Mutations in a minibinder against phosphonoacetaldehyde hydrolase

The target is a bacterial phosphonoacetaldehyde hydrolase.

Target sequence: MKLTRRQSLATLAAAAALPARASRLTAAPAIRLVVLDVGGTIIEDRGDVPALLRSALAHHGIEVTPAAIGQWRGASKREVVRRFVEQKAPPDADRDQLTAAIYREFSSQLNEVYRTVPPIAGAEDAFRKLAQSGYLLATTTGFDRDITTRIFRRLGWEHYFVASITSDDVVLGRPSPFMLFHAMEFARVNSVAEVVAVGDTPLDLRAGSNAAMRGVVGVLSGVGTAEQLRREPHTHILPSVAALPALLGQRRPLSAP

Starting binder sequence: MSEEKFKRLNTLFNQYYKIHGYELNEEDIKELKRYARFMDITDEEFDEYLEYYKTDEGKKYFK

Predicted structure:
Amino acid sequence: MKLTRRQSLATLAAAAALPARASRLTAAPAIRLVVLDVGGTIIEDRGDVPALLRSALAHHGIEVTPAAIGQWRGASKREVVRRFVEQKAPPDADRDQLTAAIYREFSSQLNEVYRTVPPIAGAEDAFRKLAQSGYLLATTTGFDRDITTRIFRRLGWEHYFVASITSDDVVLGRPSPFMLFHAMEFARVNSVAEVVAVGDTPLDLRAGSNAAMRGVVGVLSGVGTAEQLRREPHTHILPSVAALPALLGQRRPLSAP
Amino acid sequence: MSEEKFKRLNTLFNQYYKIHGYELNEEDIKELKRYARFMDITDEEFDEYLEYYKTDEGKKYFK
Repeated sequence: MKLTRRQSLATLAAAAALPARASRLTAAPAIRLVVLDVGGTIIEDRGDVPALLRSALAHHGIEVTPAAIGQWRGASKREVVRRFVEQKAPPDADRDQLTAAIYREFSSQLNEVYRTVPPIAGAEDAFRKLAQSGYLLATTTGFDRDITTRIFRRLGWEHYFVASITSDDVVLGRPSPFMLFHAMEFARVNSVAEVVAVGDTPLDLRAGSNAAMRGVVGVLSGVGTAEQLRREPHTHILPSVAALPALLGQRRPLSAP
Repeated sequence: MSEEKFKRLNTLFNQYYKIHGYELNEEDIKELKRYARFMDITDEEFDEYLEYYKTDEGKKYFK
């Protein structure tokens, strides 16, 4: 008598502790696509985002601790506002209207602050080297389309990226893999074995791992500490995106050590 | 189906479940199958997993 499909799958689930990296070594194609987070990865993150979120919420009578906001670093900012409105708004509030008002205030203040946000040192040089080596580049971000477009236009970065995926493009942001899959669609890259995802937060590493990306790279240039990033599944941790060209080299498979 | 591919499908369906719940319509299945292909999962392997997902055992696993 054969085991049921459930019994076979349940056995596989119990054995899920096996290292995934061994199977990657036997058939890896060349990396084609590098997907970069924005805040803390290619532009500086100086804590303005959580502070402005808290301020906009507080202005509308919703008190949220720094710790509660902090757990959502890297997430869709609209989702964060909606979450706290749903949890804490008065029973008689129009929650959709309140969410929109809070988000509009946050977005306006963030646009003002981010008029001058500097790039991460060496980020643009890294884009140039990677492009010269034949890699496609894309971005994902928890920011909305408007702020992302303003930042990239100011920096002259629009031409580097074959896709710029924002939280407006998906129903659920990080740690879900869906922004990363959308980046692959626009780049016309059909296998996660050809992709490296790069970001500075635990949510970035979870999204890359949930997508089963060939490379899941943490960078120490943003808000995630080395200890926090090491606790998440990853293939590499780098000081910043400036180290990516050395890691990837010419358009070659990402090897195990 | 390999342990690695089973794990990829488990993760994908769990993330999709958070948005759409347990019940999947035809459009949901098309979208999941497309994502599975990105993860190097054949349509046959996907259909095998979908049969498991629909069982009482699969339902309990995803809450």

All structures and outcomes here reflect how a predictive model sees the interface, and none was measured at the bench.

The first step makes T11I, Q15H and Y61K in the binder. On helix 1, T11 rests against target N210, while Q15 hydrogen-bonds to target S176 and lies along P177 and F178. Y61, on helix 4, only grazes target A13. Predicted affinity rises, and all three mutations enter the running best. I11 stays against N210, H15 adds target P175 and moves its hydrogen bond to N210, and binder K18 now reaches target L172. The histidine ring may fit this proline-rich surface better, though its share cannot be separated from the others.

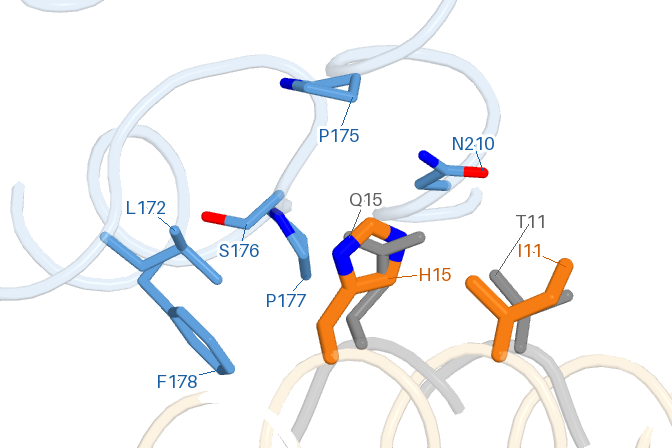
Q15H and T11I near target P175, S176, F178 and N210, with old side chains in gray, new ones in orange and target residues in blue. These views use one predicted model apiece and draw its polar contacts as dashes; the text counts only contacts that most of the models share.

Next come H15E, Y16M and F38L. Binder H15 spans target P175 to F178, and Y16 leans on F178. F38, on helix 2, sits against target F181, M184, E185 and N190, with a main-chain hydrogen bond to V192. Predicted affinity is about the same, so the running best stands. M16 and L38 keep the old contacts, while E15 gives up P175 and N210 and bonds to S176. Gains and losses could be cancelling.

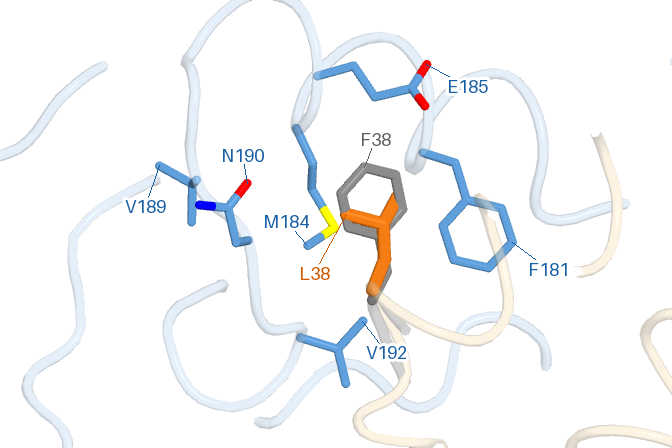
F38L among target F181, M184, E185, N190 and V192.

The third step combines K18N, Y35R and F38H. Binder K18 touches target L172, Y35 lies across target F178 and F181, and F38 covers the neighboring patch around M184. The calculation strongly disfavors the set. The binder can no longer be placed reliably, so there are no new contacts to read. Putting charged or polar groups against the target's phenylalanines is a plausible cause.

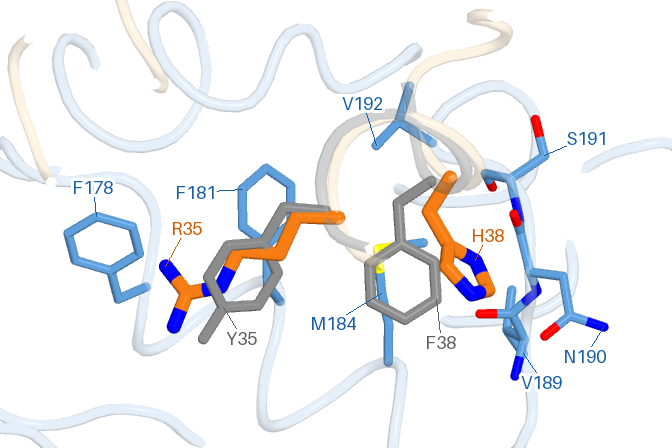
F38H and Y35R, with the variant laid onto the earlier pose, near target F178, F181 and M184.

H15Q, Y35F and R37L follow. Binder H15 bonds to target N210, Y35 covers the two target phenylalanines, and R37 just brushes target N190. Together they are expected to reduce affinity. F35 keeps both aromatic neighbors and L37 remains peripheral, but Q15 loses P175 and N210. That suggests histidine suits position 15, although the missing tyrosine hydroxyl or arginine charge may also matter.

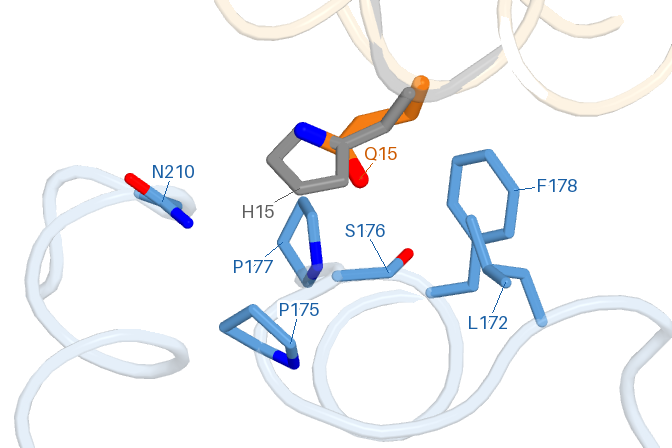
H15Q beside target P175, S176, P177, F178 and N210.

The fifth step tries I19W, Y35E and D40V. Binder I19 nestles against target V171, L172 and F178, Y35 against F178 and F181, and the binder's loop residue D40 hydrogen-bonds to target S191. Predicted affinity falls steeply, and no trustworthy arrangement of the complex emerges. I suspect the carboxylate at 35, a poor partner for nonpolar rings, but the bulky tryptophan could contribute too.

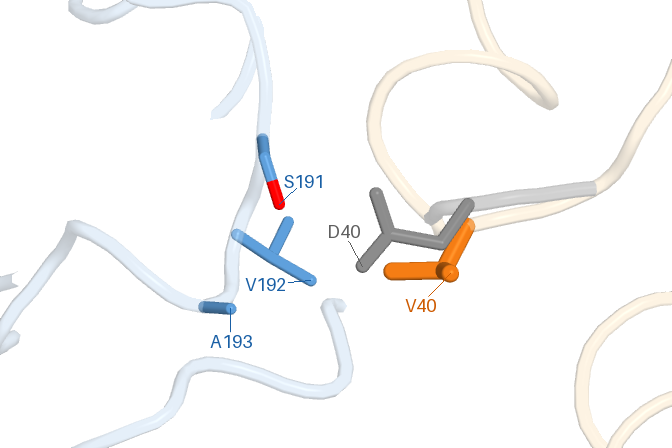
D40V, with the variant laid onto the earlier pose, near target S191, V192 and A193.

I19A alone then trims the binder side chain that meets target V171, L172 and F178. The calculation is essentially indifferent, and isoleucine stays. A19 still reaches V171 and L172 but not F178. Binder K18 leaves L172, while binder H20 picks up V171. This end of helix 1 seems able to redistribute its contacts at little cost.

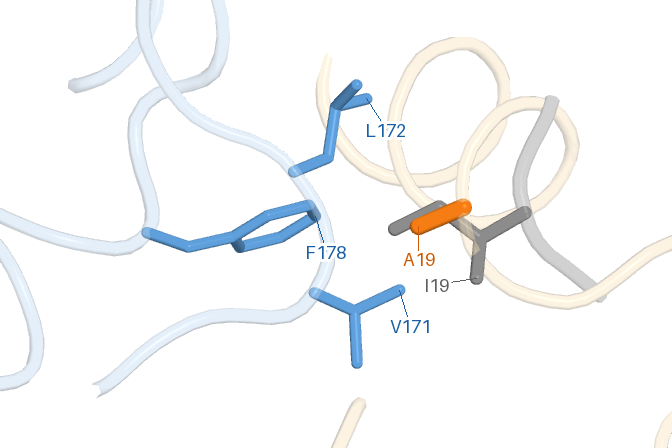
I19A, with the old binder laid onto the new pose, beside target V171, L172 and F178.

The seventh step makes R8Q, Y16R and F38L, at binder residues that touch target A212, F178 and the F181 patch, respectively. Predicted affinity hardly moves, and none is kept. Q8 holds on to A212, R16 only skims F178, and L38 retains the patch apart from E185. Binder K18 and I19 also slip off L172 and F178, respectively. A benefit from one mutation may be masking looser packing along helix 1.

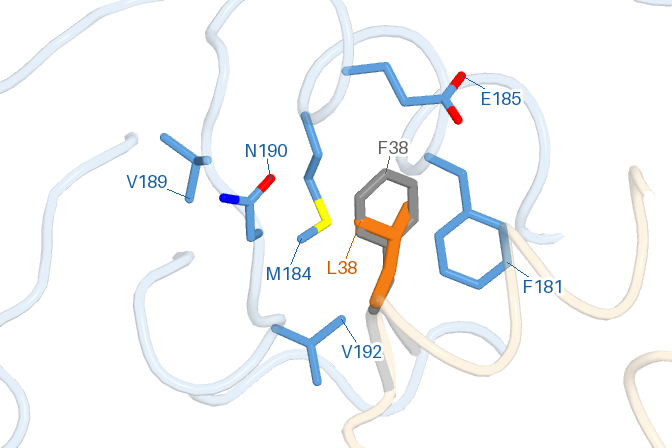
F38L with target F181, M184, E185, N190 and V192 around it.

I19M, F38W and D40I are tried together. Binder I19 lies by target V171, L172 and F178, F38 by F181 and M184, and D40 bonds to S191. Predicted affinity is much lower. Yet M19 and W38 keep the same partners, and I40 simply trades the S191 bond for contact with target V192. The contacts do not explain so large a loss, though tryptophan may be an awkward fit at 38.

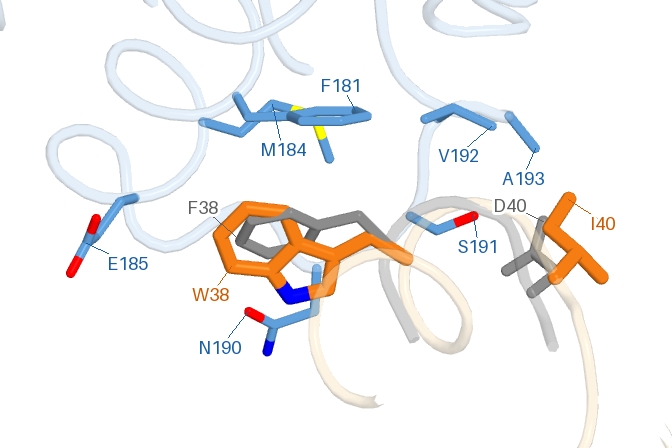
F38W and D40I near target F181, M184, S191 and V192.

The ninth step isolates Y16M, replacing the binder ring that leans on target F178. This is expected to hurt. Methionine makes only glancing contact with F178, and binder H15 shifts, losing target P175 and its hydrogen bond to N210 while settling against L172 and N210. An aromatic ring probably suits F178 better, which suggests that something offset this mutation in the second step.

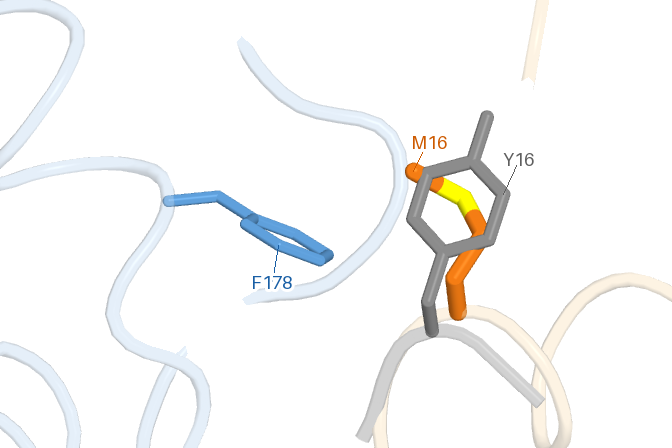
Y16M, with the old binder laid onto the new pose, beside target F178.

D40L then replaces the binder aspartate that hydrogen-bonds to target S191. Predicted affinity stays level, and the running best is unchanged. L40 merely brushes target S191 and A193, and binder H15 again loses P175 and its bond to N210. Neither hydrogen bond looks essential, and the leucine apparently finds little to bury itself against.

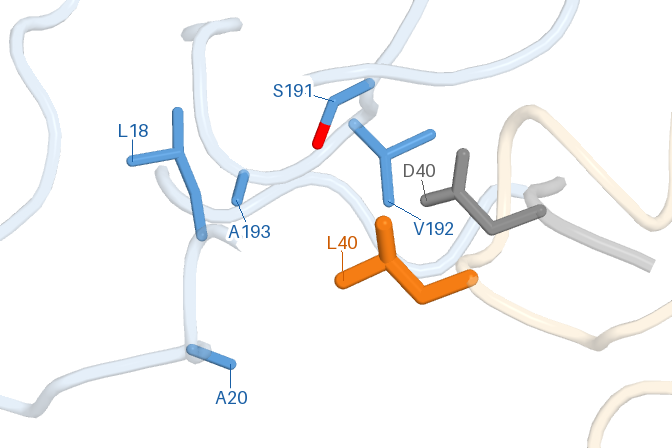
D40L near target S191, V192 and A193, with target L18 and A20 also drawn.

D40A removes the same link to target S191 with a smaller side chain. The calculation has no real preference, so aspartate remains. A40 has no lasting contact with the target, and binder H15 loses P175 and touches N210 without bonding to it. Since both alanine and leucine are tolerated, losing the aspartate is unlikely to explain the large drops in the sets containing D40V and D40I.

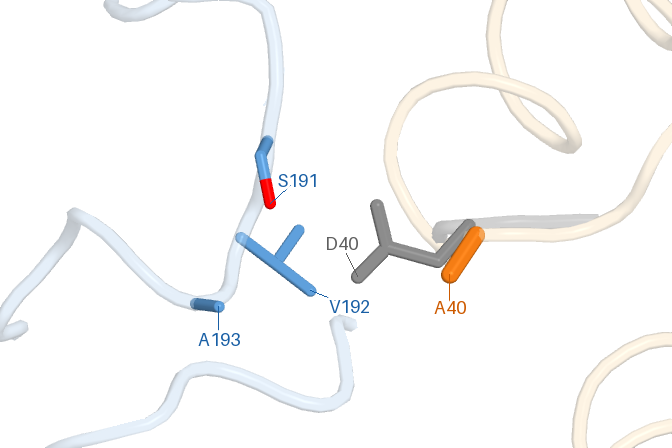
D40A beside target S191, V192 and A193.

The twelfth step brings I11F, R34N and F38L. Binder I11 touches target N210, R34 forms a salt bridge with target E185, and F38 covers the F181 patch. The combination is expected to reduce affinity greatly. N34 loses hold of the target and L38 misses E185. F11 adds target P177 and binder M39 gains A211, but helix 1 loses P175, L172 and V171. The broken salt bridge, a helix displaced by the larger ring at 11, or both could be responsible.

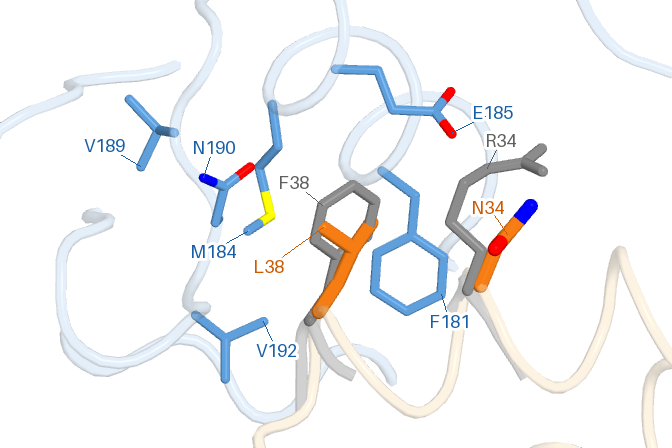
F38L and R34N near target F181, M184, E185 and N190.

H15Q, F38N and D40L come next, changing the binder's partners for target P175 and N210, for the F181 patch, and for S191. Predicted affinity falls sharply, and the model cannot settle on a placement for the binder. D40L was neutral alone and H15Q appeared in a milder loss, so suspicion rests mainly on asparagine, which is small and polar for a site lined by F181 and M184.

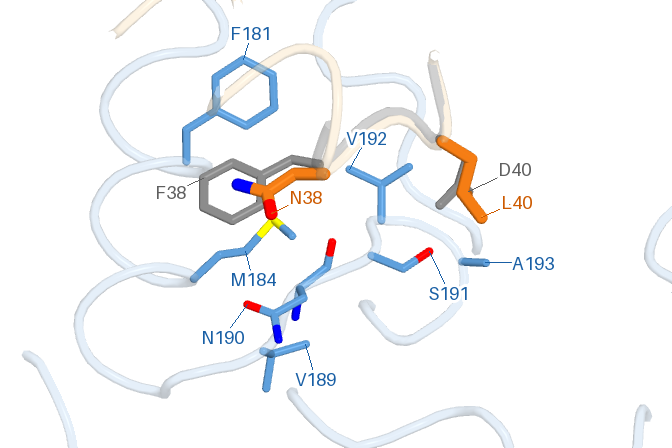
F38N and D40L, with the variant laid onto the earlier pose, near target F181, M184, S191 and V192.

The fourteenth step is L12F, at a binder residue just within reach of target F178 and F181. It is heavily disfavored by the calculation. F12 now lies against both rings, and binder H15 gains a hydrogen bond to target S176, so the contacts alone give no explanation. Perhaps the larger side chain crowds the space between the binder's helices and the target. Added contact need not mean a better fit.

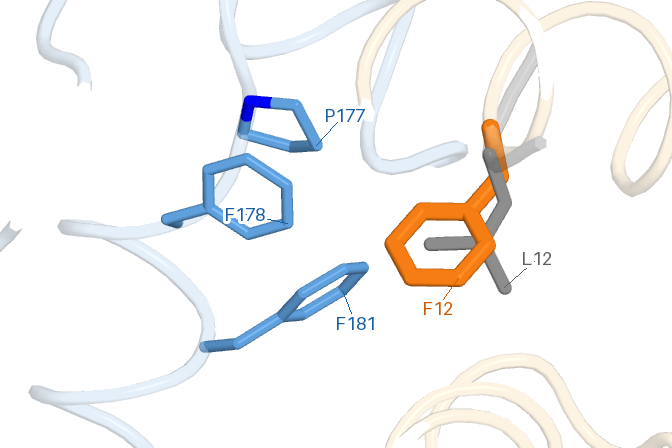
L12F, with the old binder laid onto the new pose, beside target P177, F178 and F181.

R34N, R37Y and F38S all fall on binder helix 2, where R34 pairs with target E185, R37 grazes N190 and F38 covers the F181 patch. Predicted affinity is far lower. The salt bridge is gone, and S38 keeps only F181 and the main-chain bond to V192, while Y37 settles onto N190. That backbone bond apparently cannot make up for losing both the charge pair and much of the nonpolar packing.

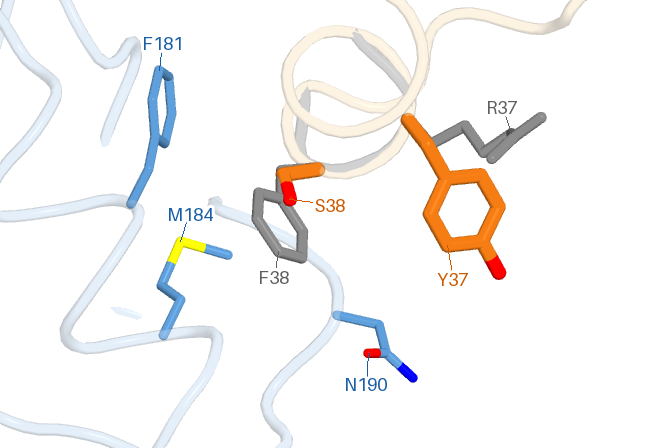
F38S and R37Y, with the old binder laid onto the new pose, near target F181, M184 and N190.

The sixteenth step makes F38L alone, at the binder ring that meets target F181, M184, E185 and N190. The mutation is expected to enhance affinity and joins the running best. L38 keeps all those partners and the backbone bond to V192, and binder H15 adds a hydrogen bond to target S176. A more compact hydrophobic side chain may let the binder seat better. In earlier combinations, the accompanying mutations probably hid this benefit.

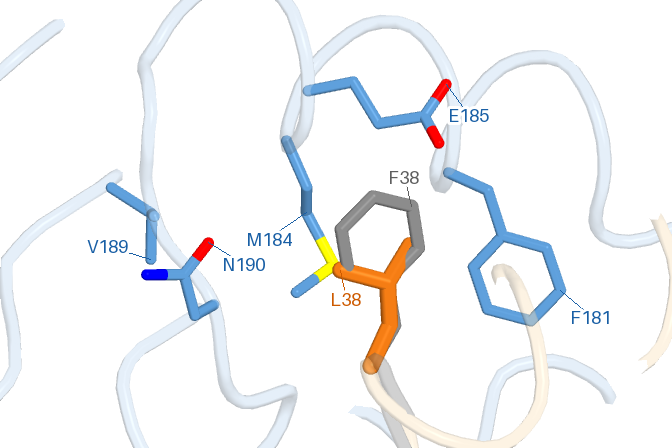
F38L, with the old binder laid onto the new pose, among target F181, M184, E185 and N190.

On that background come R34H, M39F and E48D. Binder R34 pairs with target E185, M39 touches target F181, and E48, on helix 3, has no stable partner on the target. The set is expected to hurt badly, and the binder's position becomes uncertain. A shorter, mostly neutral histidine would struggle to keep the salt bridge, and a rigid ring at 39 may crowd F181, but neither effect is isolated.

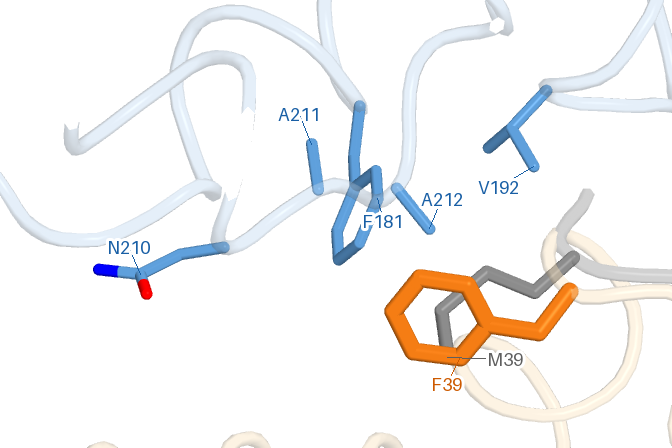
M39F near target F181, V192, N210, A211 and A212.

L38R puts a charge in place of the binder leucine lying against target F181, M184, E185 and N190. Predicted affinity falls, and leucine is retained. R38 keeps the backbone bond to V192 and most of the packing, but loses E185 instead of pairing with it. Binder Y35 gains a hydrogen bond to target H182, while H15 loses its bond to S176 and K18 leaves L172. The site seems to prefer a nonpolar side chain despite the acid nearby.

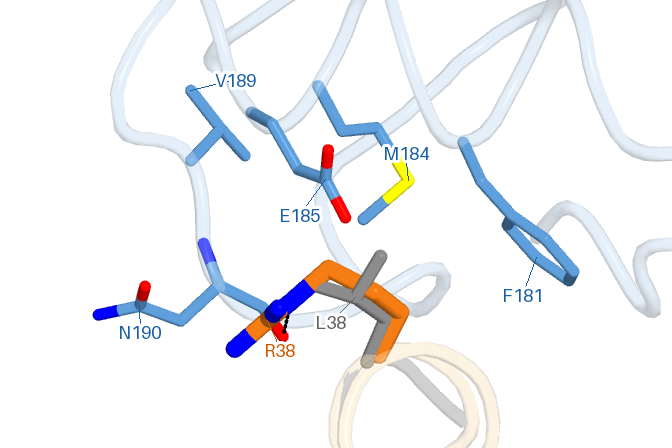
L38R among target F181, M184, E185, V189 and N190.

The best design overall carries T11I, Q15H, F38L and Y61K. Its predicted affinity is much higher than that of the starting binder, and its interface is modelled with confidence.

Final binder sequence: MSEEKFKRLNILFNHYYKIHGYELNEEDIKELKRYARLMDITDEEFDEYLEYYKTDEGKKKFK

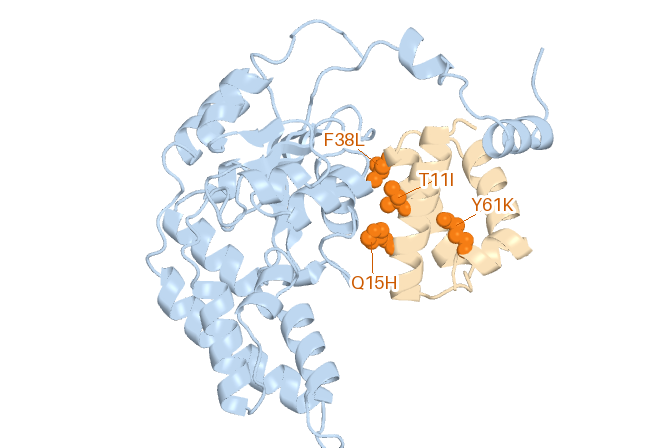
The whole final complex, with the target in pale blue, the binder in pale orange and the side chains that differ from the start as orange spheres.

The predictions favor a binder that covers target F178, F181 and M184 with nonpolar side chains of well-matched size. Single mutations give the firmest evidence: leucine over phenylalanine or arginine at binder position 38, whose backbone bonds to target V192, tyrosine over methionine at 16, and leucine well over phenylalanine at 12. Combined mutations point, less securely, to an aromatic residue at 35, methionine at 39, arginine at 34 to pair with target E185, and histidine at 15 with isoleucine at 11 beside target N210.

Binder positions 19 and 40 are more forgiving, since each accepts alanine with little predicted change. The calculation tends to disfavor polar or charged side chains at 35 and 38, loss of the salt bridge from 34, and larger rings in the middle of the interface, clearly at 12 and possibly at 11, 38 and 39.